Side-chain preferences of a minibinder against SigL

The binder covers a mostly helical surface in the C-terminal part of SigL, an ECF RNA polymerase sigma factor from Mycobacterium tuberculosis. Nonpolar side chains lie there among several arginines, next to the loop that ends the chain. All structures and outcomes described here are computed predictions, and none has been measured.

Target sequence: MARVSGAAAAEAALMRALYDEHAAVLWRYALRLTGDAAQAEDVVQETLLRAWQHPEVIGDTARPARAWLFTVARNMIIDERRSARFRNVVGSTDQSGTPEQSTPDEVNAALDRLLIADALAQLSAEHRAVIQRSYYRGWSTAQIATDLGIAEGTVKSRLHYAVRALRLTLQELGVTR

Starting binder, 94 residues: SSPEEDSERLEELLEEIKDALEDGNPARALVALVEFFEVVVESPGDVDEYIEIALELGLGLIEQVEDEEIKQLVQWVIDMIKDEQEEKERERNQ

Folding the sequences together gives this model.
Amino acid sequence: MARVSGAAAAEAALMRALYDEHAAVLWRYALRLTGDAAQAEDVVQETLLRAWQHPEVIGDTARPARAWLFTVARNMIIDERRSARFRNVVGSTDQSGTPEQSTPDEVNAALDRLLIADALAQLSAEHRAVIQRSYYRGWSTAQIATDLGIAEGTVKSRLHYAVRALRLTLQELGVTR
Amino acid sequence: SSPEEDSERLEELLEEIKDALEDGNPARALVALVEFFEVVVESPGDVDEYIEIALELGLGLIEQVEDEEIKQLVQWVIDMIKDEQEEKERERNQ
């Protein structure tokens, strides 16, 4: 009973789905923290390889894979920085003007910003319209209502649902209590 | 839900915000603060005492966060909680 071709096709489909959905976001995260496009691509490739080797974590559609992926990528970046610090301590002075490397607290802050930005990007057009005007522009519910041509009560309810959607998305990305 | 269930949930969420701040986890604190707001919106009773605690915790969250965009997001959630408190007060006085 050989079902190898069906299993291999499913594994290849999983890897493609992981890449298509996550590679760009992981790359931007890694690039922001490393300042090096080649290093960022190495982080993305290694992170997705580890995800492919652990399909039980990624195959659970009820649990967000993205939070796991970012945790793996963050740990690689921290480990690479630890290795780079040892090289600088042992080796000669580096005269290149290399950007200052992020600390663990800065890595966590960058992850939080990326997760929040991703959650905001997933909002519906209606929710995003009211958040953009309220959060980014500081407009009152009355000003938003006038601009969008809707009732102020509708603005208030959309803001409440938009904030709920933001929370639920953050929890899907792995921000748990 | 009943006023007792809302009160218990609000107390639980305030403790979650506080624990997240003590752990240095502002994203977890923000999620709990947003959920606190959602319970407030749906609560028919007087929840002002819980709101005042949440506003203090929210300011603590702002102090813990270094990123200005995230500070503005936390302040925005705080402002929505204050607006809801004022709306509930107006409804009670009519």
């Amino acid at each position: 009973m050989a079902r190898v071709s069906g299993a291999a096709a499913a594994e290849a489909a999983l890897m493609r789905a992981l890449y298509d959905e996550h590679a760009a976001v992981l790359w931007r995260y890694a690039l922001r923290l490393t300042g090096d496009a080649a290093q960022a691509e190495d982080v993305v490739q290694e992170t997705l390889l580890r995800a492919w080797q652990h399909p039980e974590v990624i195959g659970d559609t009820a649990r967000p894979a993205r939070a796991w992926l970012f945790t793996v990528a963050r740990n690689m970046i921290i480990d690479e920085r630890r290795s780079a610090r040892f090289r600088n301590v042992v080796g000669s002075t580096d005269q290149s003007g290399t950007p200052e490397q992020s600390t663990p607290d800065e890595v966590n802050a960058a992850l939080d910003r990326l997760l929040i930005a991703d959650a905001l990007a997933q909002l519906s057009a209606e929710h995003r319209a009211v958040i953009q005007r309220s959060y980014y522009r500081g407009w009152s519910t009355a000003q938003i209502a006038t601009d969008l041509g809707i009732a102020e009560g509708t603005v208030k309810s959309r803001l409440h649902y938009a904030v709920r959607a933001l929370r639920l998305t953050l929890q899907e990305l792995g921000v748990t209590r | 839900s009943s006023p007792e269930e809302d009160s218990e949930r609000l107390e639980e969420l305030l403790e979650e915000i506080k624990d997240a701040l003590e752990d240095g986890n502002p994203a977890r604190a923000l999620v709990a603060l947003v959920e606190f707001f959602e319970v407030v919106v749906e609560s028919p009773g007087d929840v002002d005492e819980y709101i005042e605690i949440a506003l203090e915790l929210g300011l603590g969250l702002i102090e813990q966060v270094e990123d200005e965009e995230i500070k503005q997001l936390v302040q925005w959630v705080i402002d929505m909680i204050k607006d809801e408190q004022e709306e509930k007060e107006r409804e009670r006085n009519q």

Helix 2 of the binder runs along the target from His160 to Arg177, while helix 4 reaches from target Arg113 and Ile116 to Tyr135 and Val163. Each candidate is made from, and compared with, the incumbent, the best design so far. Its mutations are carried forward only if it replaces that design.

The first candidate, V41S with I70T, is predicted to be damaging. Binder Val41 rests on target His160, and Ile70 on target Arg113 and Ile116, whereas the serine only grazes His160 and the threonine only brushes target Asp112. Both mutations give up nonpolar contact, so either could be responsible.

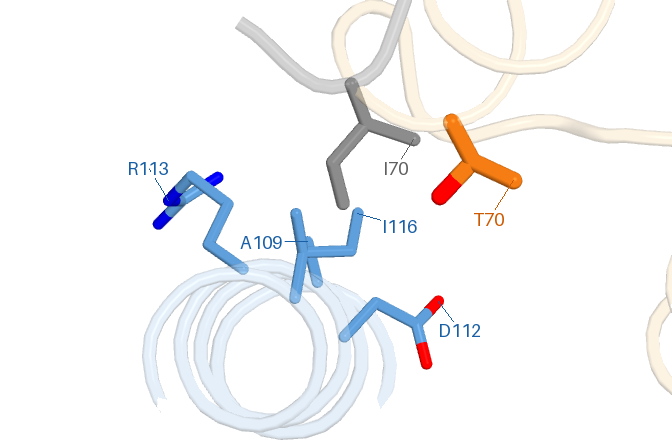
I70T beside target Ala109, Asp112, Arg113 and Ile116, with the old side chain gray, the new one orange and target residues blue. Dashes in these pictures mark polar contacts in a single prediction; the text goes by what most predictions agree on, which may be fewer bonds.

E12Q is predicted to be tolerated, with no real change, and is not retained. Neither glutamate nor glutamine makes a lasting contact with the target from this site on helix 1, which may be why the charge matters little.

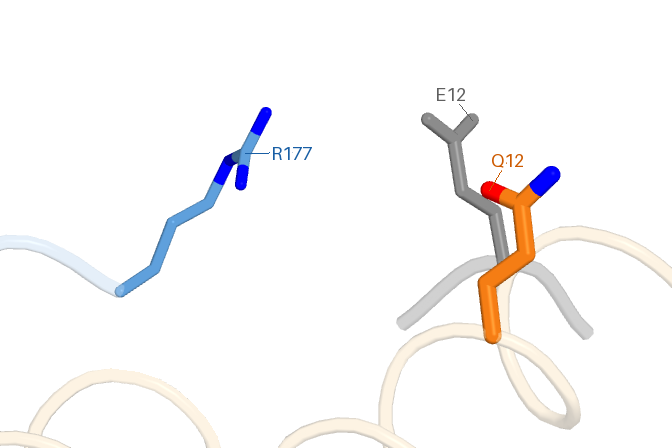
E12Q, shown with target Arg177.

Pairing V41M with Q72D is predicted to be severely damaging. The methionine still meets target His160, and the aspartate, like the glutamine before it, lies against target Tyr135. These contacts do not explain so large a loss.

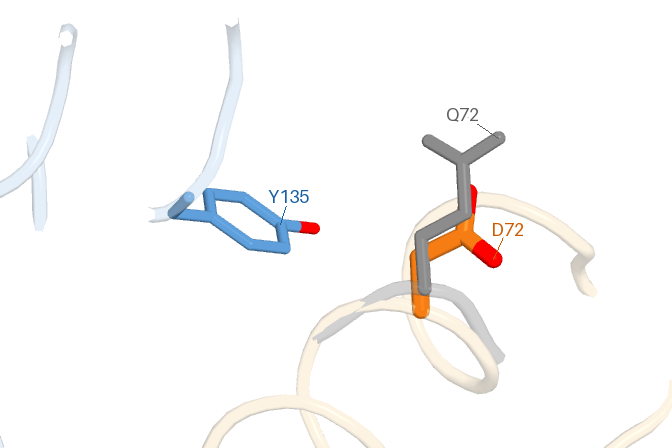
Q72D beside target Tyr135.

For E12Q, E38W, E69Y and I70N together, the prediction is also severely damaging. In the incumbent, binder Glu38 forms a salt bridge with target Arg167, Glu69 has a backbone hydrogen bond to target Tyr135, and Ile70 covers target Ile116. The candidate cannot be placed reliably, so its contacts are unknown, but losing both an acid and a nonpolar contact is a plausible cause.

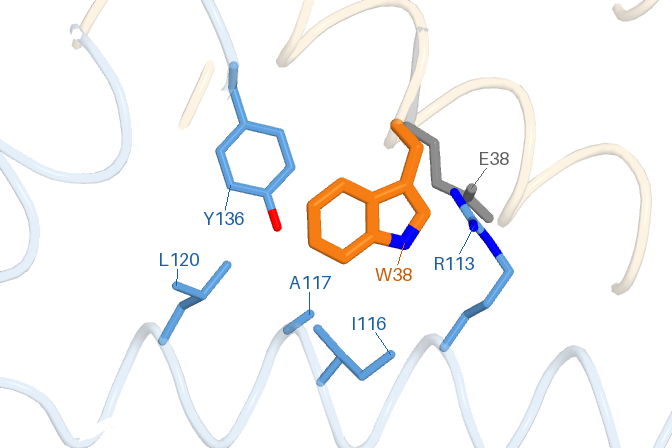
E38W with target Arg113, Ile116, Ala117, Leu120 and Tyr136, the old binder laid onto the new pose.

Q72F with M80Y is predicted to be highly damaging. Binder Gln72 originally touches target Tyr135, and Met80 lies on target Leu159 and Val163. No dependable binding arrangement emerges afterwards, perhaps because rigid rings fit poorly in place of one or both flexible chains.

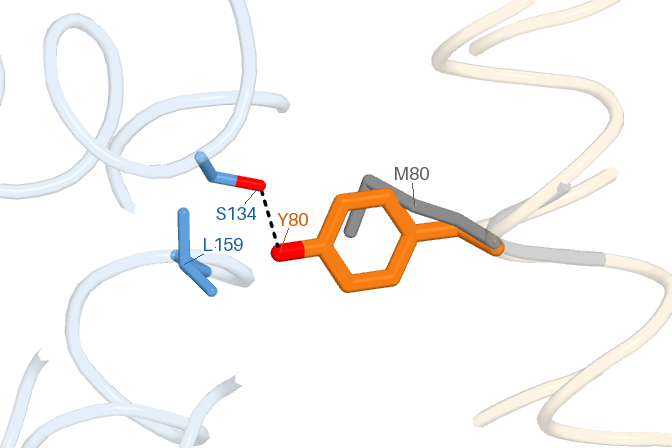
M80Y with target Ser134 and Leu159, the old binder laid onto the new pose.

On its own, I70K is predicted to be damaging. The lysine trades the isoleucine's contacts with target Arg113 and Ile116 for a salt bridge to target Asp112, and the binder shifts. An ion pair seems a poor substitute for nonpolar packing here, consistent with the candidates containing Thr70 or Asn70.

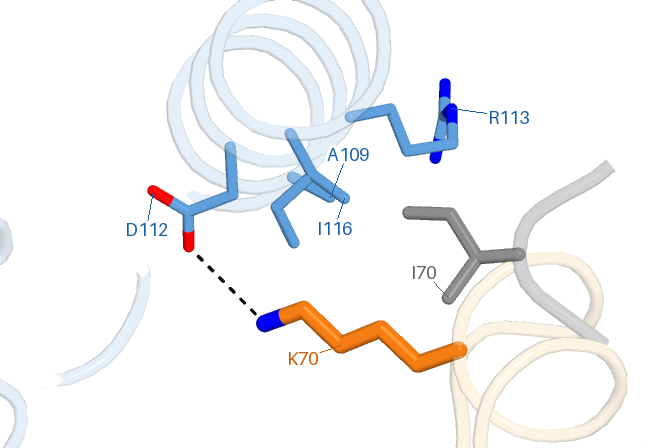
I70K among target Ala109, Asp112, Arg113 and Ile116.

The combination of E38Y and V41Q is predicted to be severely damaging. It removes the acid facing target Arg164 and Arg167 and puts a polar side chain where valine meets target His160. The binder's placement becomes uncertain, and the two effects cannot be separated.

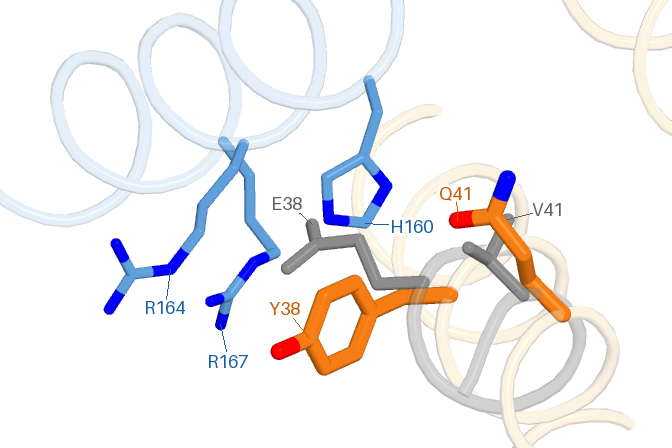
E38Y and V41Q with target His160, Arg164 and Arg167.

A candidate bearing R28P, E38Q, E69A and I70E is predicted to be highly damaging. Its docking is too uncertain to read, but several causes are plausible. Proline may distort helix 2 where binder Arg28 meets target Thr176 and Arg177, glutamine cannot keep the salt bridge to target Arg167, and Glu70 puts a charge where isoleucine covers target Ile116.

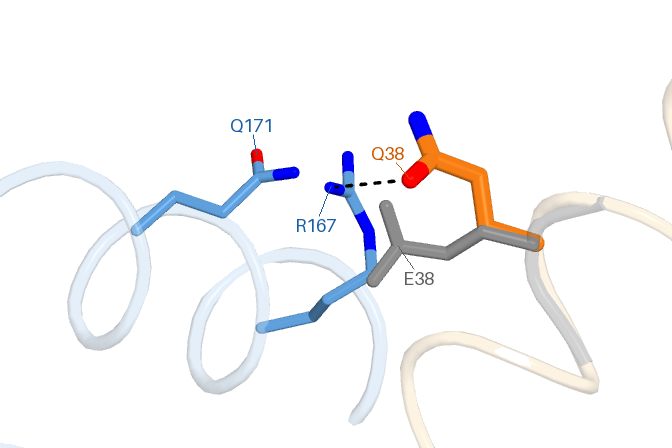
E38Q with target Arg167 and Gln171, the old binder laid onto the new pose.

Together, R9E, E42D, W76F and V77L are predicted to be damaging. Only position 76 steadily touches the target, before or after. Phenylalanine keeps the tryptophan's contacts with target Ile131, Ser134, Leu159 and Val163, but loses Tyr135 and the hydrogen bond to Ser134. The smaller ring, which has no donor group, is the likeliest cause, although it is not tested alone.

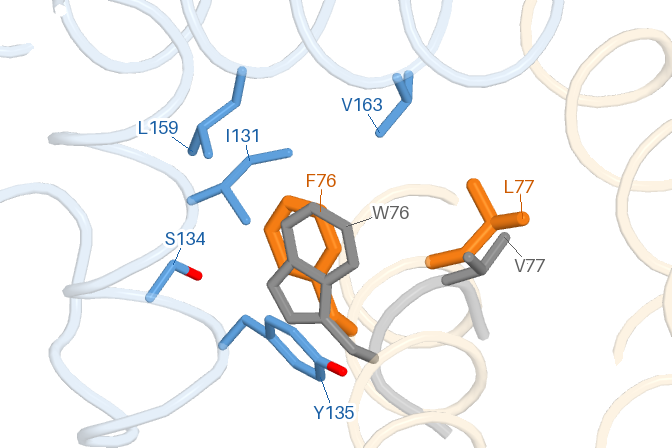
W76F and V77L with target Ile131, Ser134, Tyr135, Leu159 and Val163.

A27L is predicted to be strongly advantageous, and this candidate replaces the starting design as incumbent. Alanine reaches only target Asp112 and Val175, while leucine keeps both and adds Leu115, Ile116 and Leu170. The longer, branched side chain appears to fill a nonpolar hollow that a methyl group leaves open.

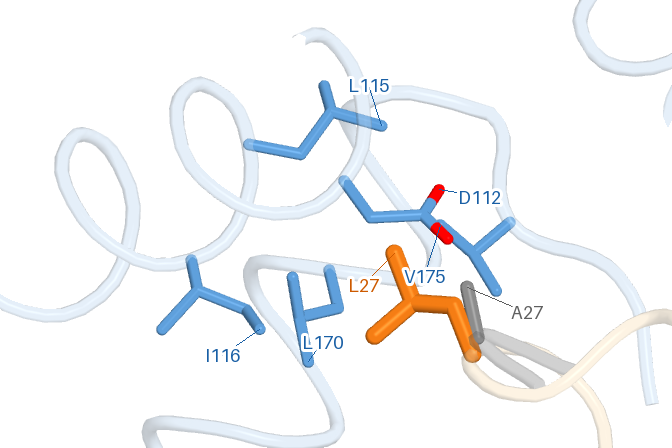
A27L among target Asp112, Leu115, Ile116, Leu170 and Val175.

Introducing L27W, E35W, F37W and E87D is predicted to be severely damaging. The incumbent has Leu27 in its hollow, Glu35 paired with target Arg167 and Arg177, Phe37 on target His160 and Val163, and Glu87 paired with target Lys156. The candidate yields no trustworthy complex. Three tryptophans may overcrowd helix 2, and lost charge pairing may contribute.

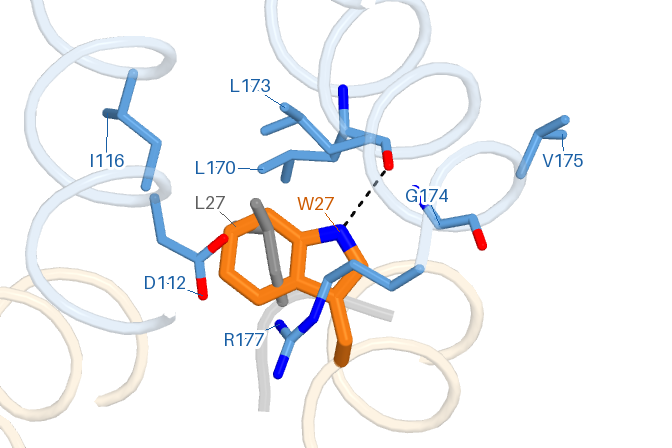
L27W with target residues including Asp112, Ile116, Leu170 and Val175.

D19E with L73F is predicted to be tolerated, leaving the incumbent in place. The longer acid reaches target Arg177 for a salt bridge. Phenylalanine keeps the leucine's contact with target Tyr135 but exchanges Ile116 for Leu166. The gains and losses seem to balance.

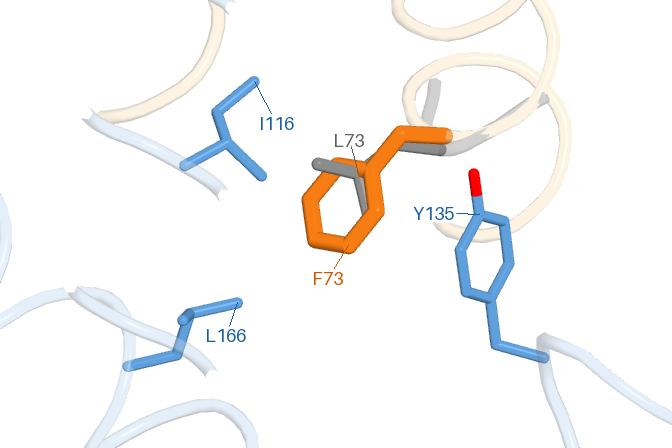
L73F with target Ile116, Tyr135 and Leu166.

K18V with D19E is likewise predicted to be tolerated, without net benefit. Neither original residue has a steady partner in this comparison. Binder Val18 now meets target Tyr29, Phe70 and Arg74, outside the main site, and Glu19 skims Arg74. Helix 2 meanwhile loses some contacts with target Arg167 and Thr176, possibly offsetting the new ones.

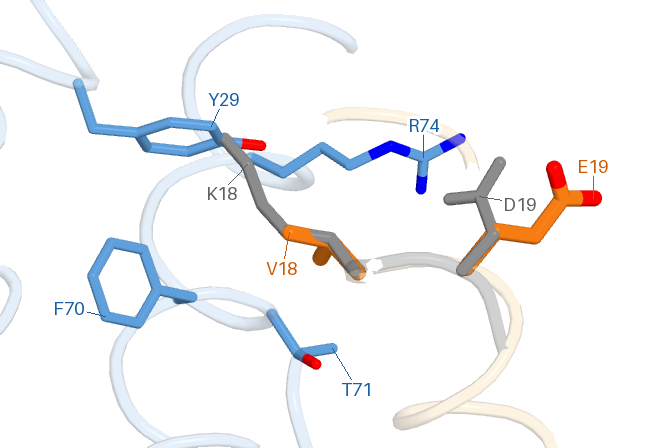
K18V and D19E with target Tyr29, Phe70, Thr71 and Arg74, the old binder laid onto the new pose.

The single mutation E66S is predicted to be tolerated, and the incumbent stands. This loop position holds no steady contact with the target as either glutamate or serine, which fits the neutral result.

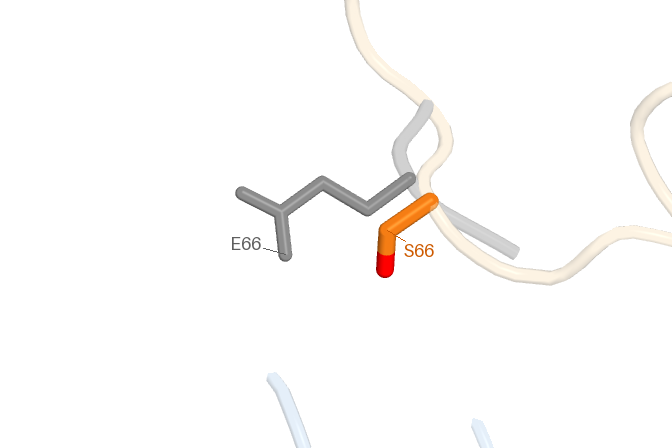
E66S, with no target residue near enough to be drawn.

When R28L accompanies E66S, the pair is predicted to be slightly advantageous, and both pass into the incumbent. Leucine keeps the arginine's contacts with target Thr176 and Arg177 and adds Val175, while Ser66 still has no steady partner. Since E66S alone is neutral, the gain probably comes from Leu28, which adds nonpolar contact and removes a positive charge beside Arg177.

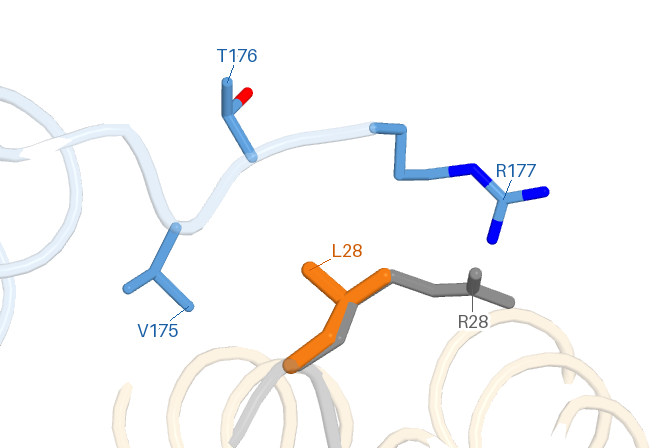
R28L beside target Val175, Thr176 and Arg177.

Combining K18V, D19E, V34L and L73F is predicted to be slightly advantageous, and all four are kept. Binder position 18 has no steady partner here, and position 19 pairs with target Arg177 as either acid. Leu34 meets target Val163 and Arg167 as valine does, and Phe73 again exchanges target Ile116 for Leu166. Elsewhere, binder Phe37 gains target Val163, while Leu27 loses target Leu170 and Glu35 its salt bridge to Arg167. The other mutations are neutral in earlier pairs, which hints at a snugger fit by Leu34, but no candidate isolates it.

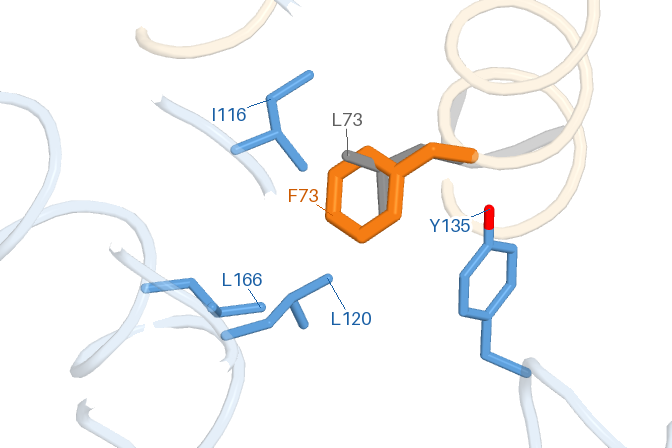
L73F with target Ile116, Leu120, Tyr135 and Leu166.

This candidate is the best overall. It carries K18V, D19E, A27L, R28L, V34L, E66S and L73F, has a confidently modelled interface, and is predicted to be far better than the start.

Final binder: SSPEEDSERLEELLEEIVEALEDGNPLLALVALLEFFEVVVESPGDVDEYIEIALELGLGLIEQVSDEEIKQFVQWVIDMIKDEQEEKERERNQ

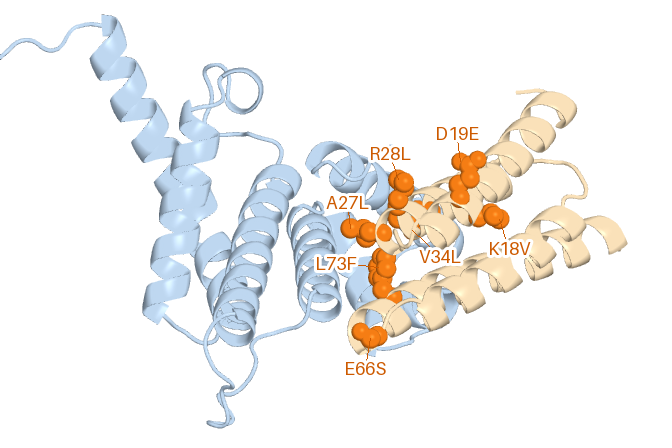
The whole final complex, with the target pale blue, the binder pale orange and side chains that differ from the start as orange spheres.

Against this surface, the predictions favor a nonpolar core on binder helices 2 and 4. The clearest preference is for leucine at position 27, reaching target Leu115 and Ile116. Isoleucine is favored at 70, against target Arg113 and Ile116, and probably tryptophan at 76, where it both covers nonpolar surface and hydrogen-bonds to target Ser134. Leucine at 28 modestly suits the target's terminal loop. Binder Val31, Leu34, Phe37, Val41 and Met80 complete the core, with leucine or phenylalanine at 73. Around it, acids match the target's basic residues: binder Glu38 pairs with Arg164 and Arg167, Glu19 with Arg177, and Glu87 with Lys156.

The predictions disfavor polar or charged residues at position 70. On the weaker evidence of combined mutations, they also argue against replacing Glu38 or Val41, shrinking Trp76, putting proline in helix 2, placing aspartate or phenylalanine at 72, and introducing bulkier aromatic side chains at 27, 35, 37 or 80.